The target is the lipoyl-binding domain of mitochondrial dihydrolipoyllysine-residue acetyltransferase component 2 of the pyruvate dehydrogenase complex from Arabidopsis thaliana.

Target sequence: HQEIGMPSLSPTMTEGNIARWLKKEGDKVAPGEVLCEVETDKATVEMECMEEGFLAKIVKEEGAKEIQVGEVIAITV

Starting minibinder sequence: SNGRPVAELTPAERARLEELREQARRLAESPDLTEIRRGRIRRALEKYPDDLDMLEIMVYRAEQIKAILVARAARQ

Co-folded model of the target and the binder:
Amino acid sequence: HQEIGMPSLSPTMTEGNIARWLKKEGDKVAPGEVLCEVETDKATVEMECMEEGFLAKIVKEEGAKEIQVGEVIAITV
Amino acid sequence: SNGRPVAELTPAERARLEELREQARRLAESPDLTEIRRGRIRRALEKYPDDLDMLEIMVYRAEQIKAILVARAARQ
Repeated sequence: HQEIGMPSLSPTMTEGNIARWLKKEGDKVAPGEVLCEVETDKATVEMECMEEGFLAKIVKEEGAKEIQVGEVIAITV
Repeated sequence: SNGRPVAELTPAERARLEELREQARRLAESPDLTEIRRGRIRRALEKYPDDLDMLEIMVYRAEQIKAILVARAARQ
């Protein structure tokens, strides 16, 4: 399995919030598909999947706040 | 963010904006990205060509994604 961490979405980003998940546990995922929307201090941006497989676990649920860059937010298989 | 009118940008901000536009145009044609990502870049340039914050975030993320995809291709 792979862990997906909160990515750095800008040069100054240290943390972000999960505004919305667009996939649910069990969904197939592929590179380029949007997994969630991440709220940063500058904008809310779509976070696309870099993995091919299935979303096994959402670790940080919709509405989770102050997630540090690198913290695990989801697991894929 | 909505981005400020170009006339309100400092000379440094205008130079950065042009740099980001150039980087985005190159990424929009990069064979190292997916067509989905290239399409998103083209649409952002058409819709928000003067939004410094949006272009910075978009370019930053696209370069990260490009680096990941290039590294994966190198590993077979």

All structures and binding outcomes described here are computational predictions, not measurements.

The first variant carries Q64Y and R72Y in binder helix 3. Q64 hydrogen-bonds to the backbone of target S8, while R72 bonds to the backbone of target M50 and forms a salt bridge with target E51. Predicted affinity is lower, so the starting design remains the current lead. No reliable binding mode emerges, possibly because the bulky, neutral rings cannot reproduce these polar links.

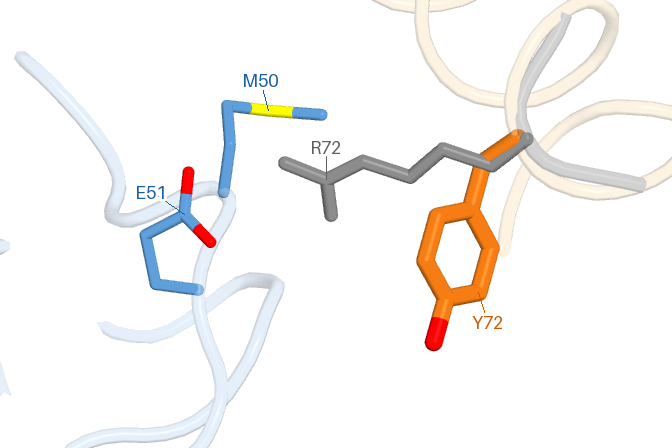
R72Y near target M50 and E51, overlaid on the earlier design's pose, with the old side chain gray, the new one orange and target residues blue. In every panel, a dashed line is a polar contact in that particular model; some don't hold up in repeat predictions, and the text doesn't count them.

R37S and R40E alter helix 2, where both arginines form salt bridges with target E48, and R40 also engages target E46 and the G32 backbone. The variant underperforms in silico and cannot be placed with confidence. A glutamate facing this acidic patch is probably repelled.

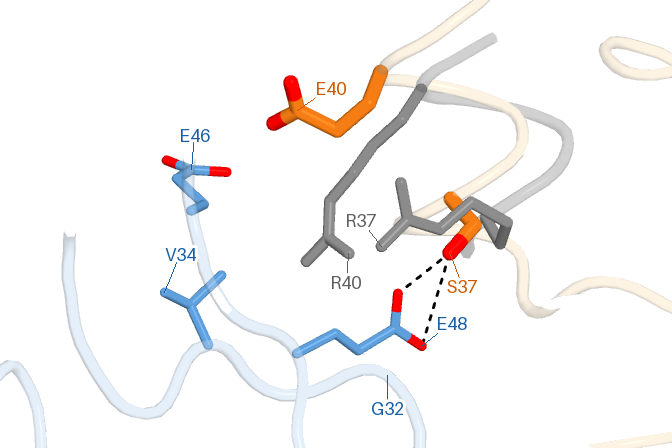
R40E and R37S with target G32, V34, E46 and E48.

The same two partners of target E48 next undergo the replacements R37K and R40N. The pair is predicted to be neutral and is not retained. K37 keeps the salt bridge, N40 only grazes the target, and binder Y60 loses its hydrogen bond to target S8. The contacts of R40 thus appear dispensable, at least while position 37 stays positive.

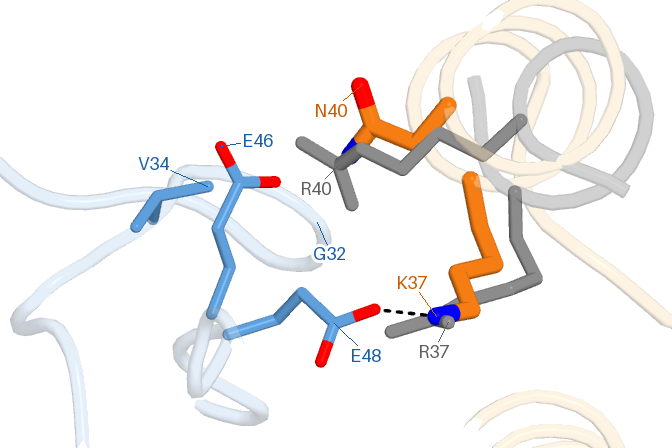
R40N and R37K with target G32, V34, E46 and E48.

In helix 3, D53E lengthens a residue that brushes target K42, and R61K changes one resting against target P7 and L9. The modelled interaction gets weaker. Both charges are preserved, which suggests that side-chain shape matters, but the pose is too uncertain to show how.

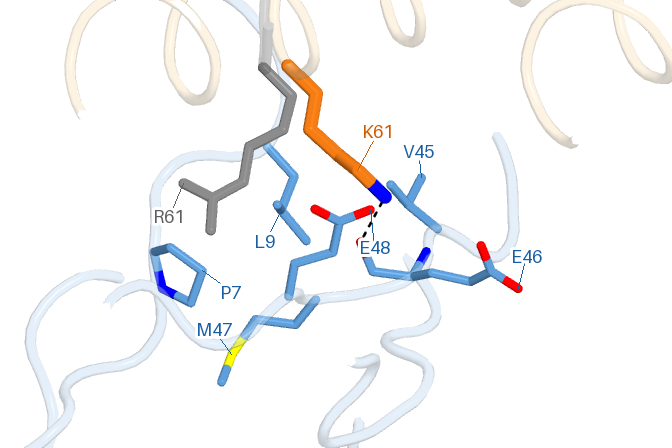
R61K with target P7, L9 and V45 to E48.

Another variant combines R37S, at a salt bridge to target E48, with R61Y, at the contact with target P7 and L9. Predicted affinity is much higher, and this becomes the current lead. S37 hydrogen-bonds to target E48, while Y61 lies against target L9, V45 and M47 and bonds to the E48 backbone. Binder M54 gains contact with target A43, and binder Y60 loses its bond to target S8. A ring tipped with a hydroxyl plausibly suits this hydrophobic patch beside an accessible backbone, although neither replacement is tested alone.

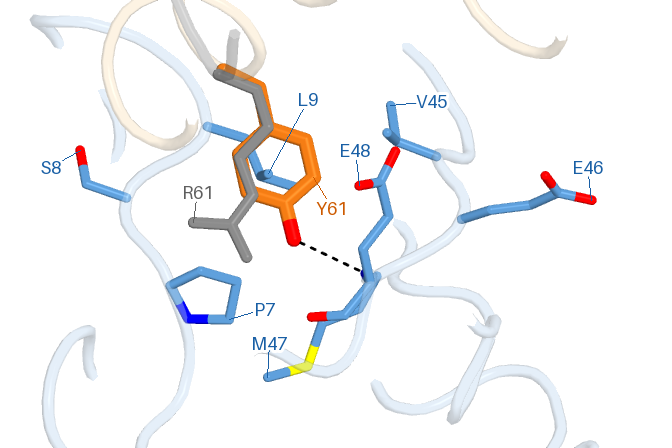
R61Y with target P7 to L9 and V45 to E48.

Y60F removes the hydroxyl from a ring covering target S8 to P11, while Y61R replaces the ring on target L9, V45 and M47. The modelled interface deteriorates. F60 covers the same loop, and R61 keeps the backbone bond but loses target V45 and M47. Binder M54 shifts from target A43 to V45. Reduced packing at position 61 is the likelier cause.

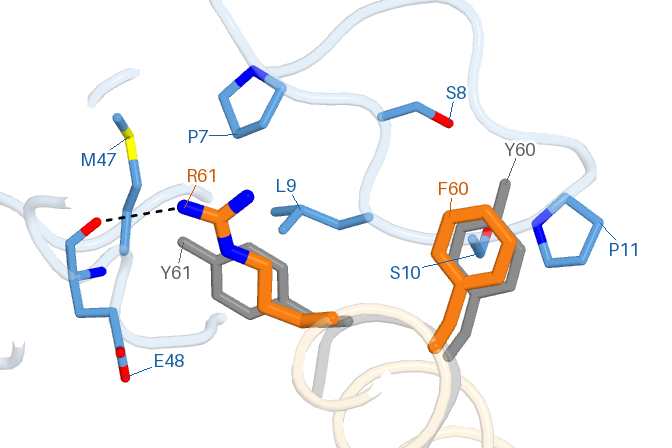
Y61R and Y60F with target P7 to P11, M47 and E48.

Y61R, again replacing the ring on the hydrophobic patch, is next paired with I36R at a helix 2 contact with target G32. Predicted affinity is essentially unchanged, and the current lead stands. R61 touches target P7 and L9, binder M54 reaches target V45, and R36 adds a salt bridge to target E33. That bridge may offset the missing tyrosine.

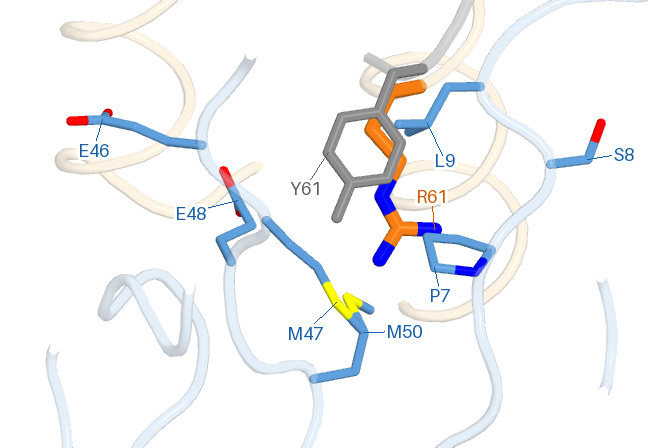
Y61R with target P7 to L9, E46 to E48 and M50.

S37Q and Y61R change two residues that hydrogen-bond to target E48. Together they are predicted to be deleterious. Q37 keeps its bond, but R61 rests only on target L9, and binder M54 leaves target A43. A salt bridge gained between binder E56 and target K42 apparently does not make up for the lost packing.

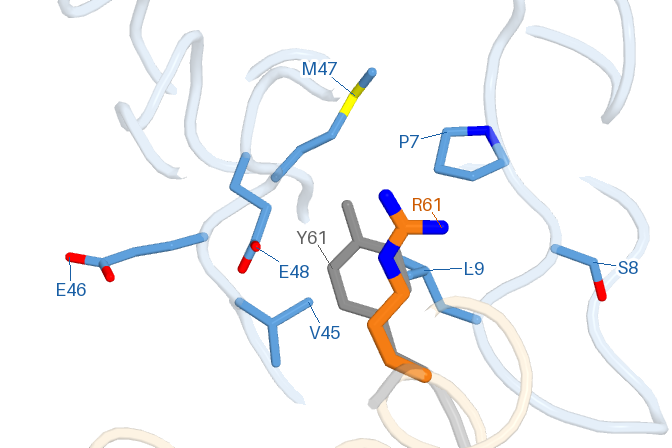
Y61R with target P7 to L9 and V45 to E48.

Y61A truncates the ring on target L9, V45 and M47, and I65N makes a contact with target E48 and M50 polar. The variant underperforms the current lead in silico. A61 scarcely reaches target L9 and N65 retains only target M50, consistent with a need for nonpolar bulk along this face of helix 3.

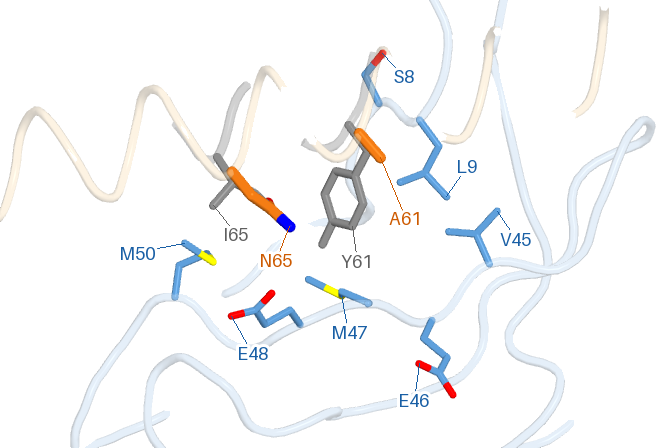
Y61A and I65N with target S8, L9, V45 to E48 and M50.

R40Y replaces a salt-bridge partner of target E48, and M58Y enlarges a helix 3 residue in marginal contact with target V45. Predicted affinity is much lower. The complex has no dependable geometry, so lost charge pairing and crowding by the rings both remain possible explanations.

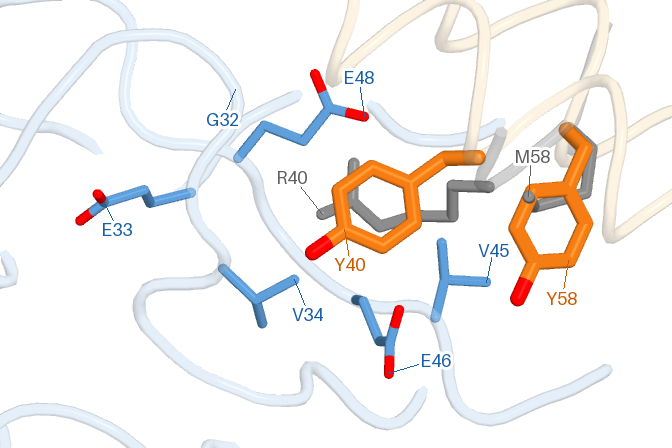
R40Y and M58Y with target G32 to V34, V45, E46 and E48.

R40K and R72D change the arginines paired with target E48 and E51, respectively. The modelled interaction gets far weaker. K40 preserves its salt bridge, whereas D72 loses the bond to the target M50 backbone and puts a negative charge beside E51. Binder I65 also loses contact with target E48. Repulsion at position 72 is the most plausible reason.

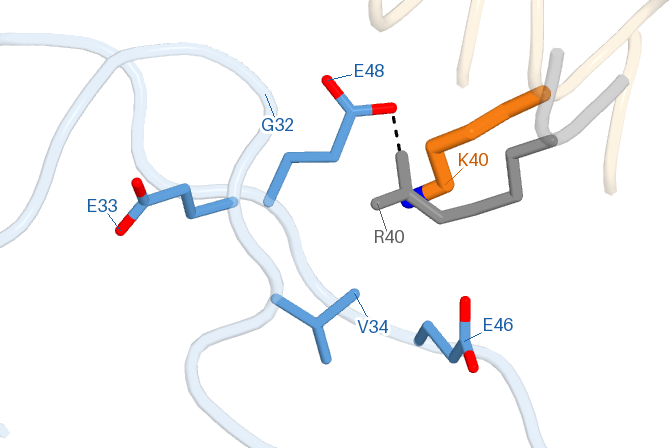
R40K with target G32 to V34, E46 and E48.

I36L reshapes the side chain touching target G32, and I57V shortens a helix 3 residue touching target L9. The modelled interface improves greatly, making this variant the current lead. L36 spreads over target G32, E33, V34 and E48, while V57 meets target L9, K42 and A43. Binder S1 also reaches target K42. The broader contacts suggest a closer fit with little change in chemistry.

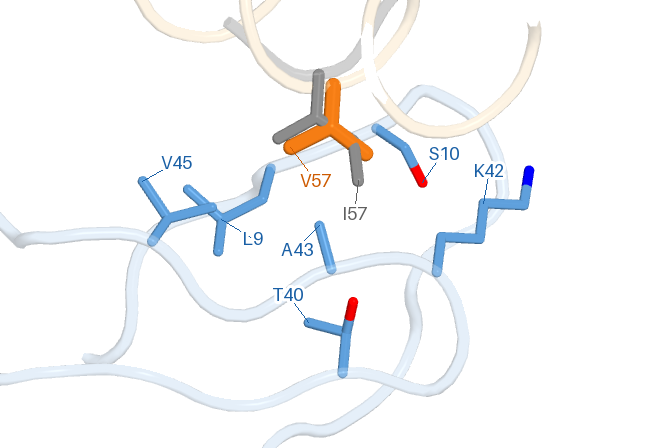
I57V with target L9, S10, T40, K42, A43 and V45.

V57I restores isoleucine at the contact with target L9, K42 and A43, alongside K66R at a helix 3 site with no consistent target partner. The combination is predicted to be neutral and is not adopted. I57 lacks the contact with target A43, and binder S1 disengages from target K42. This tolerance hints that L36 contributes more than V57 to the preceding gain.

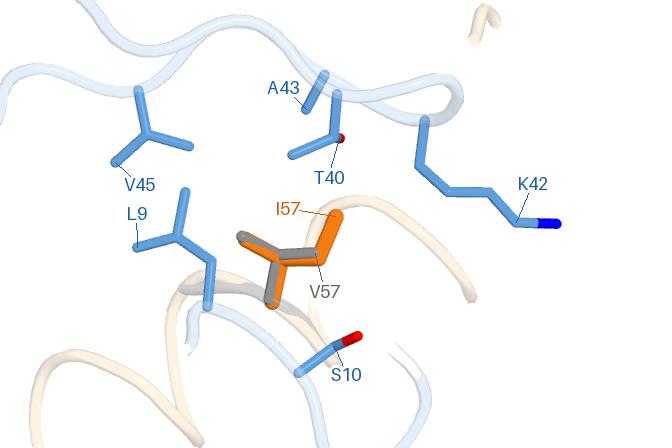
V57I with target L9, S10, T40, K42, A43 and V45.

Y61L replaces the ring that covers target L9, V45 and M47 and bonds to the E48 backbone, while Q64N shortens the side chain bonded to the target S8 backbone. The pair is predicted to be strongly deleterious. The resulting pose is too uncertain for contacts to be assigned. Leucine has no hydroxyl and asparagine has less reach than glutamine, so both backbone bonds may be lost.

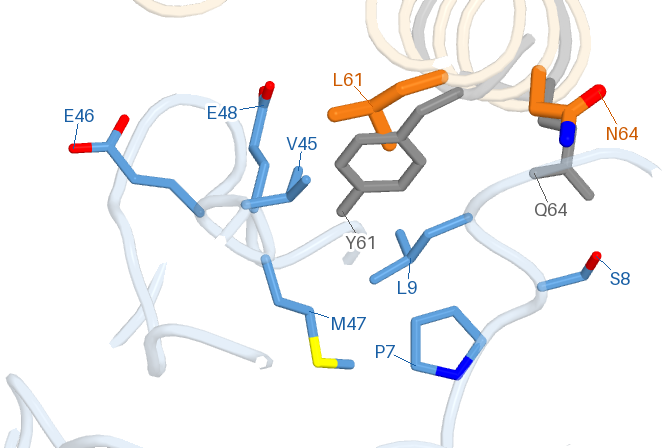
Y61L and Q64N with target P7 to L9 and V45 to E48.

R14K in helix 1 and P49G in a binder loop replace residues that make no persistent contact with the target. The variant outperforms the current lead in silico and takes its place. Neither new residue engages the target, so direct contacts do not explain the gain. Elsewhere, binder R40 gains contact with target E46 and a bond to the G32 backbone, binder T34 trades target G32 and E48 for P31, and binder S1 leaves target K42. A subtle adjustment of the fold may be responsible.

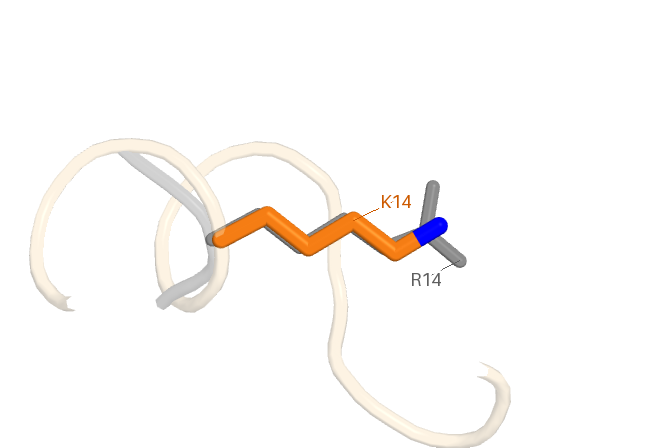
R14K, with the earlier binder overlaid on the new pose and no target residue near enough to be drawn.

In helix 3, I65H changes a residue lying against target E48 and M50, and R72L replaces the partner of target E51 and the M50 backbone. The modelled interface deteriorates sharply. H65 keeps both contacts and adds a hydrogen bond to target E48, but L72 merely rests against target E51, and binder V57 leaves target K42. Loss of the salt bridge and backbone bond at position 72 probably outweighs the added bond.

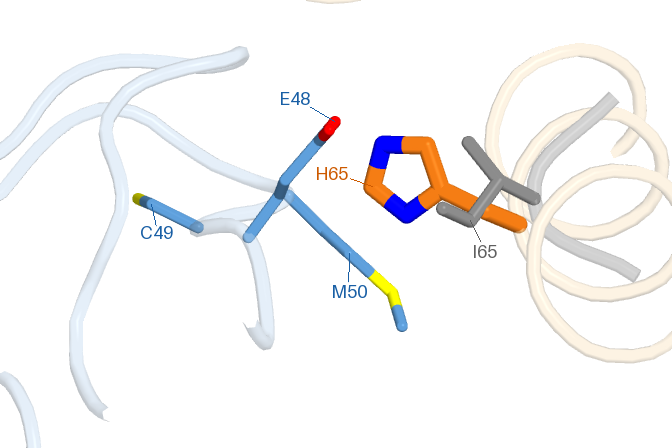
I65H with target E48, C49 and M50.

G49P returns proline to the binder loop site that lacks a regular target partner, and Y61R replaces the tyrosine now spanning target P7, L9, V45 and M47. Predicted affinity is far lower. R61 retains only target P7 and L9 and makes no bond to the E48 backbone. Binder R40 no longer lies against target E46, and binder V57 leaves target A43. Poorer coverage of the hydrophobic patch likely contributes, and a stiffer loop may add to the loss.

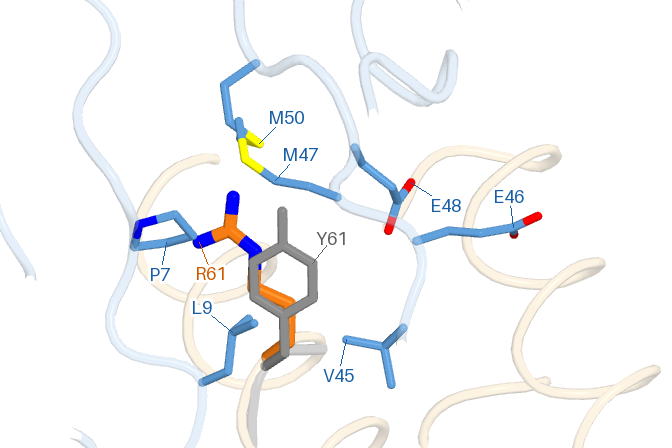
Y61R with target P7, L9, V45 to E48 and M50.

The best design overall carries R14K, I36L, R37S, P49G, I57V and R61Y. Its interface is modelled with confidence, and its predicted affinity is much higher than that of the starting design.

Final minibinder sequence: SNGRPVAELTPAEKARLEELREQARRLAESPDLTELSRGRIRRALEKYGDDLDMLEVMVYYAEQIKAILVARAARQ

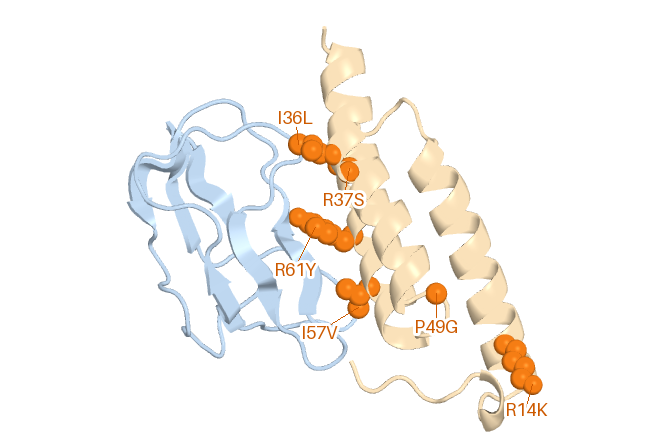
The whole final complex, with the target pale blue, the binder pale orange and the side chains that differ from the start shown as orange spheres.

Against this target, the predictions favor a binder whose helix 3 lays nonpolar bulk over the hydrophobic surface and secures it with bonds to the target backbone. Tyrosine is the preferred residue tried at binder position 61, where it covers target P7, L9, V45 and M47 and reaches the E48 backbone. Around it, the best models place an aromatic ring at position 60 over target S8 to P11, valine or isoleucine at 57 near target L9 and K42, glutamine at 64 on the target S8 backbone, and aliphatic side chains at 65, 68 and 69 around target M50.

At the acidic edge of the site, the predictions favor arginine at binder position 72 for target E51 and a positive charge on helix 2 for target E48, supplied in the best design by R40, with serine at 37 and leucine at 36 alongside. They disfavor variants with acidic residues at 40 or 72, uncharged residues at 72, tyrosines at both 40 and 58, or a nonaromatic residue at 61, although arginine there breaks even when accompanied by R36. Because the replacements all come in pairs, these preferences at single positions remain inferences.